Target, a YCII-related domain-containing protein from Rhodococcus: MFMVVSTWGELSRKDELQAAETATIARLQREGFIVQGFQRSDGGGGFTVVVEQSLEAAQARLRELPFVQNGVLRLDLFAVTPRAQPTAG

Starting binder, a nanobody of 119 residues: EVQLLESGGGLVQPGGSLRLSCAASGRTSSIKSMAWFRQAPGKERELVSEILSSGSTIYADSVKGRFTISRDNSKNTLYLQMNSLKPEDTAVYYCNALTLYRHTLDLYWGQGTLVTVSS

Here is the predicted structure of the unmutated complex.
Amino acid sequence: MFMVVSTWGELSRKDELQAAETATIARLQREGFIVQGFQRSDGGGGFTVVVEQSLEAAQARLRELPFVQNGVLRLDLFAVTPRAQPTAG
Amino acid sequence: EVQLLESGGGLVQPGGSLRLSCAASGRTSSIKSMAWFRQAPGKERELVSEILSSGSTIYADSVKGRFTISRDNSKNTLYLQMNSLKPEDTAVYYCNALTLYRHTLDLYWGQGTLVTVSS
């Protein structure tokens, strides 16, 4: 399980690439790679929980994103372990 | 920073072969995988083949059995052996390096090398 921290990079092609980015995100969600995403309310970027068998595999899946390929987003990756939650009723 | 220098593109007849090379320089120790992508006119850039630091390889279905990706770690050079070439393989081929350094994922691209398969 990995936390992906995204920040904006070069925005000149953002609008051009938006449809392809949205389609790729939807596919990665259907495949179970992207579990949960959060947009910063201040517009500064986002946080995304992703699941893959290894850091190497997670990196490869993130490279599929048009925004990553074209420098629209800059990503930082952290391996994370869920904390034990109180018993859910 | 990583710099990528591609070579080996050209004009070839259907059924022919080409070998693409990509020399990596700079902060190459942070490279986690290398790949070949291609872009035909009017199409989106697509993954052709990838080699991970583990040595595992991935191929697009359209090139399986015809293309072989390999890497010489001592020379920091990525290769793509392309056999049994078809007109539909015509594209600009791009070398890509994926790096991870202090948690930051970066991608580096070469300038592209043109492969034309035509009779």

The site combined a helical stretch of the target, running from Leu55 to Asn70, with a strand from Leu75 to Phe78. The nanobody met it with its three binding loops, CDR1 to CDR3, and part of its framework. Residues are numbered sequentially along each chain, not by an antibody scheme.

Nothing here was measured: both the structures and the binding effects are computational predictions. Each candidate carried one substitution in the parent, meaning the best design up to that point, and was compared with it.

## Candidate 1: H103N

His103 in CDR3 formed a backbone-to-backbone hydrogen bond with the target's Leu77 and rested against Leu77 and Phe78. With H103N, the binder was predicted to bind much less strongly, and the substitution was dropped. No reliable binding pose emerged. Asparagine has the same backbone, so the loss probably came from removing the ring that lay against the target's strand.

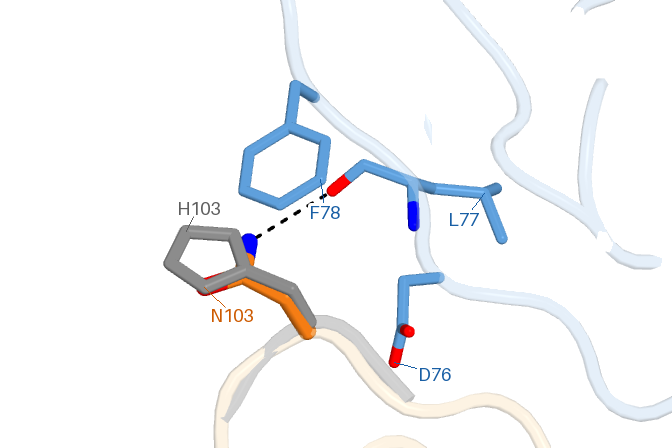
H103N near target Asp76, Leu77 and Phe78, with the old side chain in gray, the new one in orange and target residues in blue. These views use one predicted model apiece and draw its polar contacts as dashes; the text follows the consensus of the predictions, so the two can differ.

## Candidate 2: L98I

Leu98 in CDR3 lay against Gln59 and Arg63 on the target's helix. Predicted affinity following L98I turned out lower, so leucine stayed. The candidate could not be placed with confidence. Isoleucine is equally hydrophobic but branches closer to the backbone, which suggested that shape mattered here.

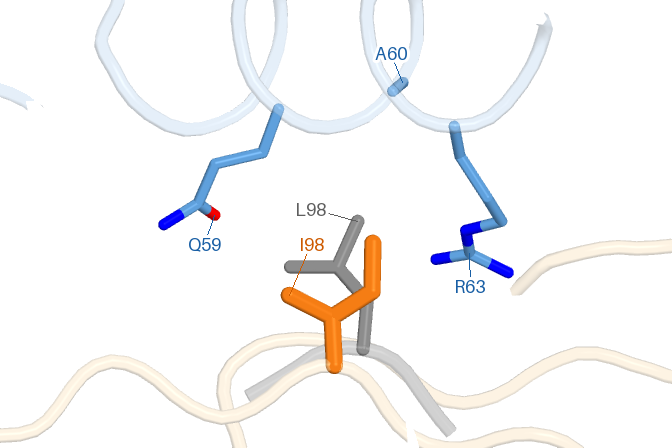
L98I beside target Gln59, Ala60 and Arg63.

## Candidate 3: L100Y

Leu100, also in CDR3, touched the target's Leu55 and Gln59. The computed call for L100Y was a gain, and this candidate became the parent.

Tyr100 kept those contacts, reached target Leu77 and hydrogen-bonded to its backbone. Elsewhere, binder Lys32 lost its packing with target Gln59, as did binder Leu105 with target Leu77. The new hydrogen bond may have outweighed these losses, since tyrosine offers a polar group that leucine lacks.

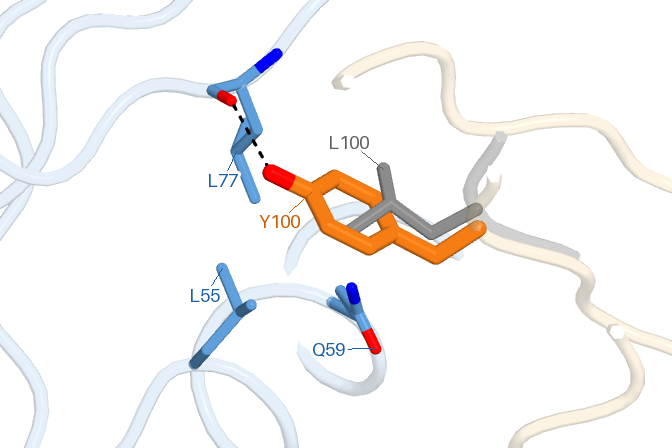
L100Y with target Leu55, Gln59 and Leu77.

## Candidate 4: L98D

L98D put an acidic residue where the binder's Leu98 met target Gln59 and Arg63. The modelled interface became far weaker, and the parent was kept. No dependable pose was found. Although aspartate can pair with arginine, this spot seemed to need nonpolar contact with the stems of the target's side chains, and burying a charge is costly.

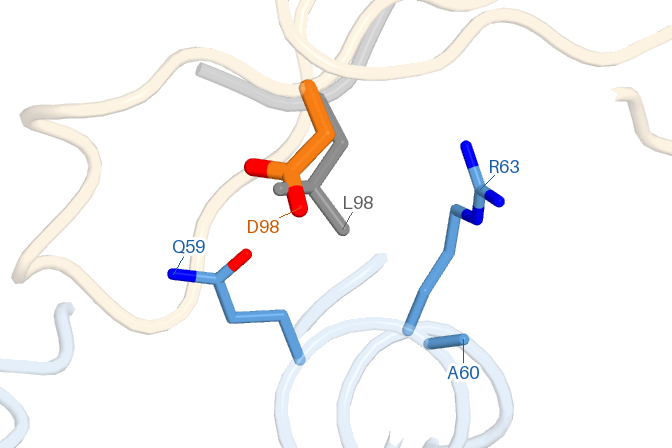
L98D laid onto the parent's pose, near target Gln59, Ala60 and Arg63.

## Candidate 5: L107Q

Leu107 in CDR3 nestled against the target's Arg63, Val68 and Gln69. Carrying L107Q, the binder was expected to bind far less strongly, and the change was discarded. Its placement was uncertain. Glutamine is similar in size, but its polar amide was probably a poor partner for the greasy surface around target Val68.

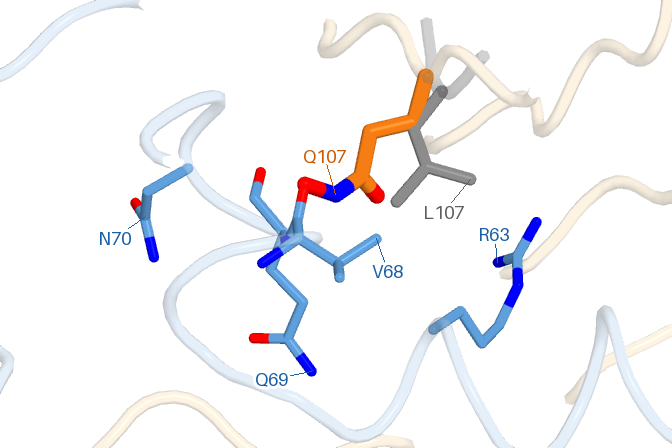
L107Q among target Arg63, Val68, Gln69 and Asn70.

## Candidate 6: S54Y

Ser54 in CDR2 hydrogen-bonded through its backbone to the target's Glu56. After S54Y, predicted affinity was lower, so serine remained. Tyr54 only grazed that glutamate, and the hydrogen bond was gone. The bulky ring may have kept the loop from approaching closely enough.

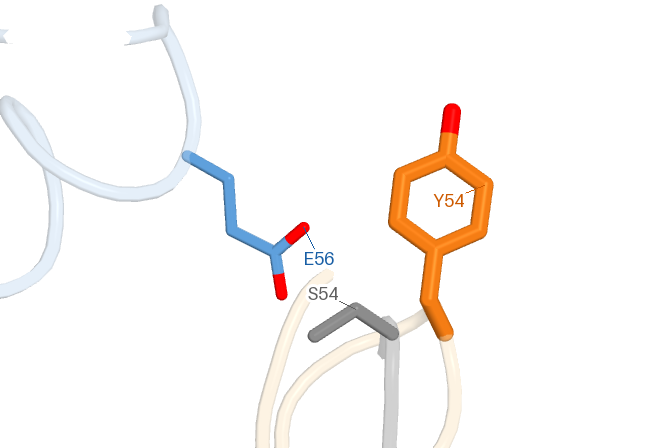
S54Y next to target Glu56.

## Candidate 7: L107A

L107A trimmed the CDR3 leucine that contacted target Arg63, Val68 and Gln69. The prediction was a large loss, and the parent stood. Again there was no trustworthy pose. Alanine is nonpolar but short, so together with the glutamine result this implied a need for both bulk and hydrophobicity.

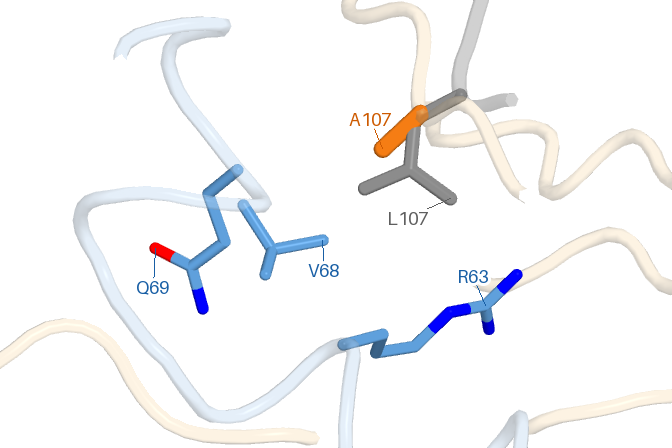
L107A facing target Arg63, Val68 and Gln69.

## Candidate 8: Y100S

The parent's Tyr100 touched target Leu55, Gln59 and Leu77 and hydrogen-bonded to the Leu77 backbone. Under Y100S, the computed interface became neither clearly stronger nor weaker, and tyrosine was retained.

Ser100 hydrogen-bonded to target Gln59 instead. Binder Lys32 gained contact with target Glu56, binder Leu105 exchanged target Leu62 for Leu77, and binder Leu107 lost target Gln69. The ring thus appeared dispensable. Serine and tyrosine both carry a hydroxyl, so a hydrogen bond may be what this position rewarded.

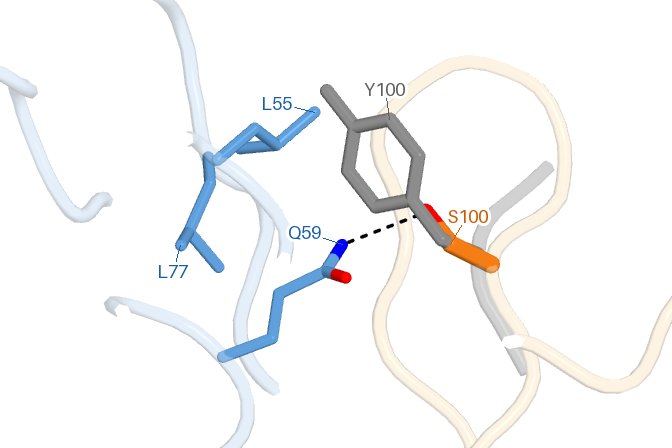
Y100S with target Leu55, Gln59 and Leu77.

## Candidate 9: S33Y

Ser33 in CDR1 hydrogen-bonded to the target's Arg63. With S33Y, binding was predicted to be much weaker, and serine was kept. The complex could not be modelled reliably. Binder Phe37, Glu50, Asn96, Leu98 and Leu107 also surrounded that arginine, probably leaving little room for a tyrosine.

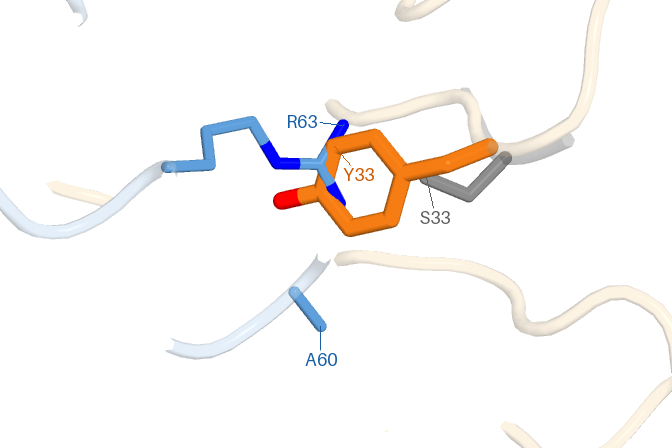
S33Y laid onto the parent's pose, near target Ala60 and Arg63.

## Candidate 10: H103F

In this parent, His103 bonded backbone to backbone with target Leu77 and leaned on Phe78. Modelled affinity following H103F fell sharply, so histidine stayed. No convincing pose was obtained. Since neither a polar amide nor a nonpolar ring could substitute, histidine's combination of a compact ring and polar nitrogens may have mattered, though the contacts did not show why.

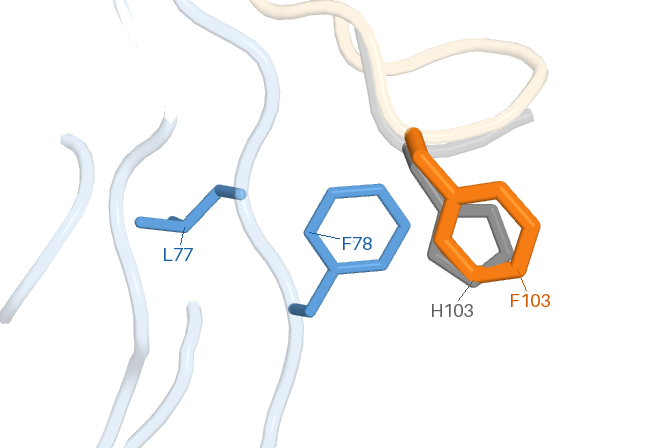
H103F beside target Leu77 and Phe78.

## Candidate 11: N96I

Asn96 at the base of CDR3 hydrogen-bonded to target Arg63. The computed call for N96I was a large loss, and it was set aside. The binder's position was left unresolved. Isoleucine's side chain cannot accept a hydrogen bond, so it probably deprived the arginine of a polar partner.

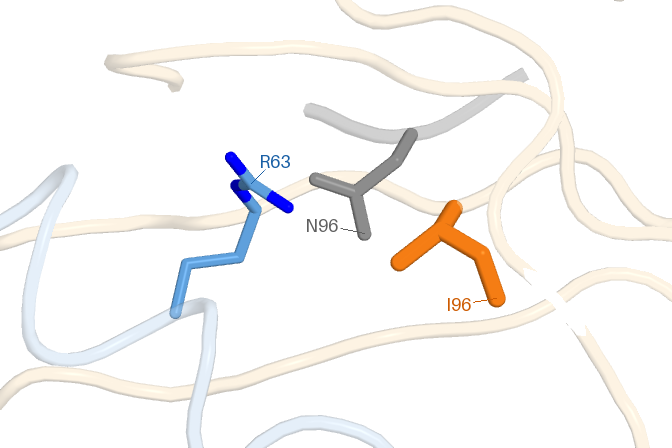
N96I next to target Arg63.

## Candidate 12: K32L

Lys32 in CDR1 only brushed the target's Glu56 and Gln59. Under K32L, the predicted interface became far weaker, and lysine remained. There was no reliable pose, and such light contacts did not explain so large an effect. Lysine's charge may have complemented target Glu56 at a distance, or the residue may have helped shape the loop.

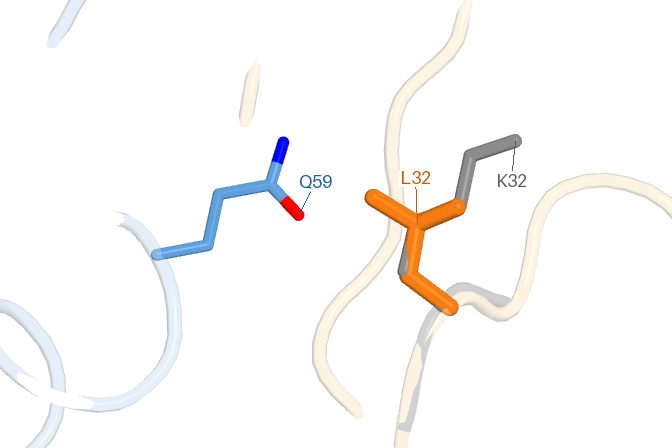
K32L laid onto the parent's pose, near target Gln59.

## Candidate 13: L98S

L98S placed a small polar residue where binder Leu98 covered target Gln59 and Arg63. This binder was expected to bind less strongly and was not carried forward.

Ser98 hydrogen-bonded to target Gln59, as did the backbone of binder Thr99. Binder Lys32 also gained contact with that glutamine, and binder Leu105 with target Leu77. These additions apparently could not repay the loss of leucine's nonpolar packing.

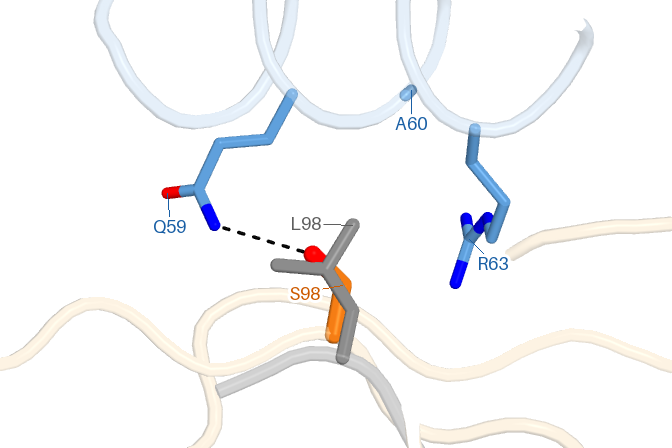
L98S beside target Gln59, Ala60 and Arg63.

## Candidate 14: I58N

Ile58 in CDR2 made no steady contact with the target. Predicted affinity following I58N turned out much higher, and this candidate became the parent.

Asn58 itself only skimmed target Arg61, but binder Glu50 gained a salt bridge to that arginine alongside its existing one to target Arg63. The benefit therefore looked indirect. Replacing a hydrophobic neighbor with a polar one may have made it easier for Arg61 to approach the glutamate.

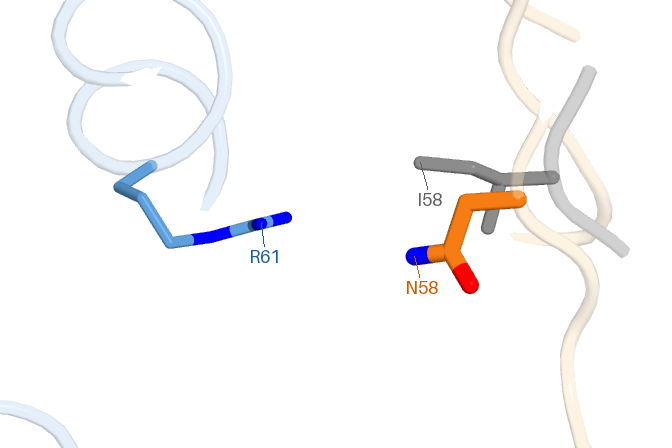
I58N near target Arg61.

## Candidate 15: S53K

Ser53 in CDR2 hydrogen-bonded to target Glu56. The computed call for S53K was essentially no change, so serine stayed. Despite its opposite charge, Lys53 hardly met the glutamate, while binder Arg45 in the framework gained a hydrogen bond to target Asn70. General electrostatic attraction may have offset the lost serine bond, or that bond may have contributed little.

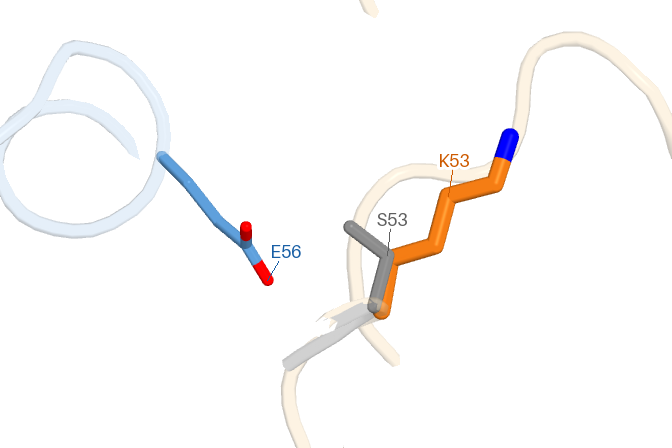
S53K next to target Glu56.

## Candidate 16: N96R

N96R replaced the binder asparagine that hydrogen-bonded to target Arg63. The modelled interface became much weaker, and the parent was unchanged. No credible pose was found. Like isoleucine, arginine offers no side-chain acceptor for the target's arginine, and it probably added crowding and charge repulsion.

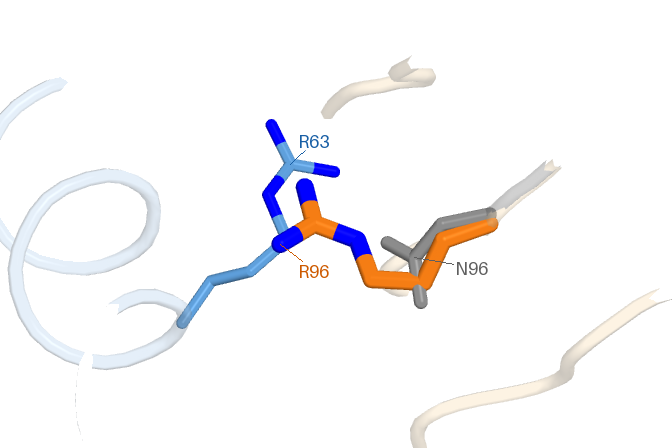
N96R laid onto the parent's pose, near target Arg63.

## Candidate 17: L98N

Binder Leu98 still rested on target Gln59 and Arg63. With L98N, the binder was predicted to bind far less strongly, so leucine was retained.

Asn98 touched the same residues. Binder Thr99 gained a backbone hydrogen bond to target Gln59, and binder Leu105 shifted from target Leu62 to Leu75 and Leu77. Binder Tyr100 lost its contact with target Gln59, and binder Leu107 lost target Gln69. Asparagine resembles leucine in outline but is polar. Taken with the isoleucine, aspartate and serine results, this suggested that both leucine's shape and its hydrophobicity were needed.

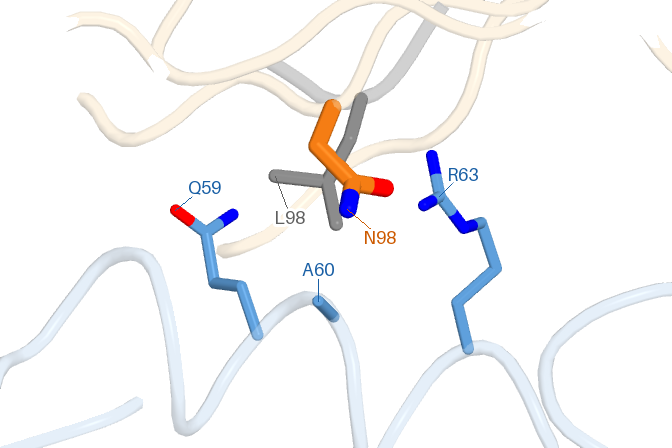
L98N beside target Gln59, Ala60 and Arg63.

## Candidate 18: L105I

Leu105 in CDR3 contacted target Gln59 and Leu62 and formed a backbone-to-backbone hydrogen bond with target Leu75. Computed affinity after L105I was about the same, and leucine stayed. Ile105 kept the hydrogen bond and the Gln59 contact, trading target Leu62 for Leu75 and Leu77. This cluster of leucines seemed broad enough to accept either branching pattern.

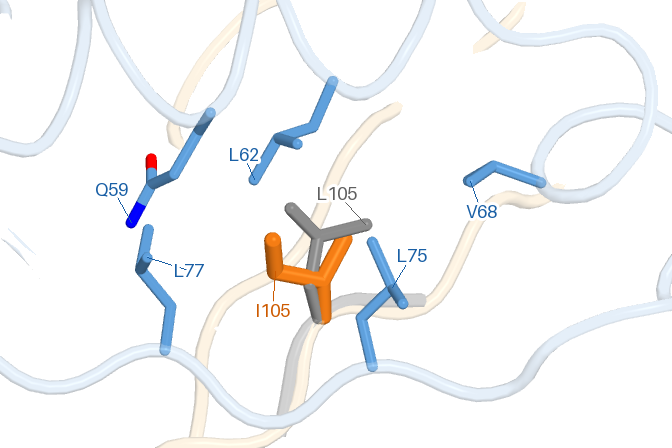
L105I among target Gln59, Leu62, Val68, Leu75 and Leu77.

## Candidate 19: S53R

S53R exchanged the CDR2 serine that hydrogen-bonded to target Glu56 for arginine. The predicted call was no appreciable change, and the parent was kept. Like lysine, Arg53 made only glancing contact with the glutamate. An opposite charge nearby did not guarantee a salt bridge, perhaps because long side chains here could swing into solvent.

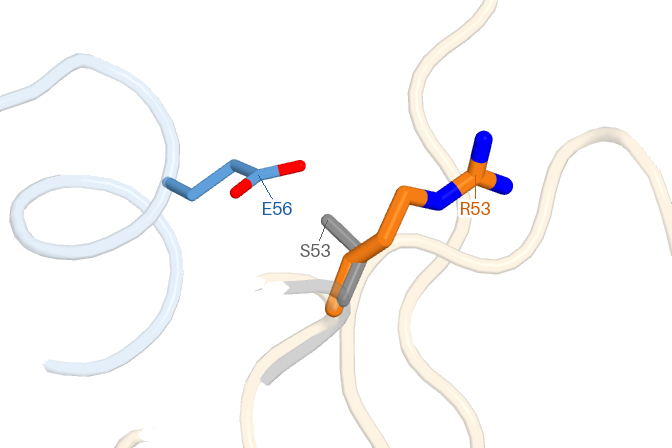
S53R next to target Glu56.

## The resulting design

The best design carried L100Y and I58N: EVQLLESGGGLVQPGGSLRLSCAASGRTSSIKSMAWFRQAPGKERELVSEILSSGSTNYADSVKGRFTISRDNSKNTLYLQMNSLKPEDTAVYYCNALTYYRHTLDLYWGQGTLVTVSS

It was predicted to bind far more strongly than the starting nanobody, with a confidently modelled interface. In that model, framework Trp109 also lay against target Gln69 and hydrogen-bonded to its backbone.

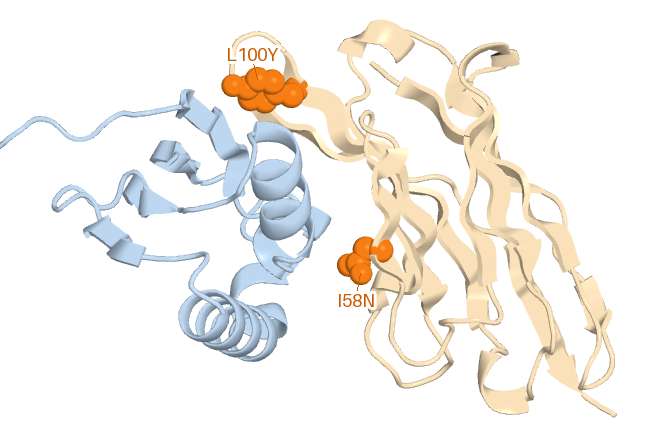
The whole final complex, with the target in pale blue, the binder in pale orange and side chains that differ from the start as orange spheres.

## What this target wants

The predictions favored a close-fitting set of partners around target Arg63: compact hydrogen-bonding residues at binder positions 33 and 96, Glu50 for a salt bridge, and leucines at 98 and 107 for nonpolar packing. Asparagine at binder position 58 was favored over isoleucine, apparently because it let Glu50 engage target Arg61 too.

Along the target's strand, the models favored keeping binder His103 and the backbone hydrogen bonds from positions 103 and 105. Binder position 105 accepted leucine or isoleucine, and position 100 did comparably well with tyrosine or serine, each making a hydrogen bond. Near target Glu56, binder position 53 tolerated long basic residues without benefit, while Ser54 and Lys32 were better kept.

The predictions argued against bulky rings at binder positions 33 and 54, hydrophobic or positive replacements at 96, polar or smaller residues at 98 and 107, and even the change to isoleucine at 98.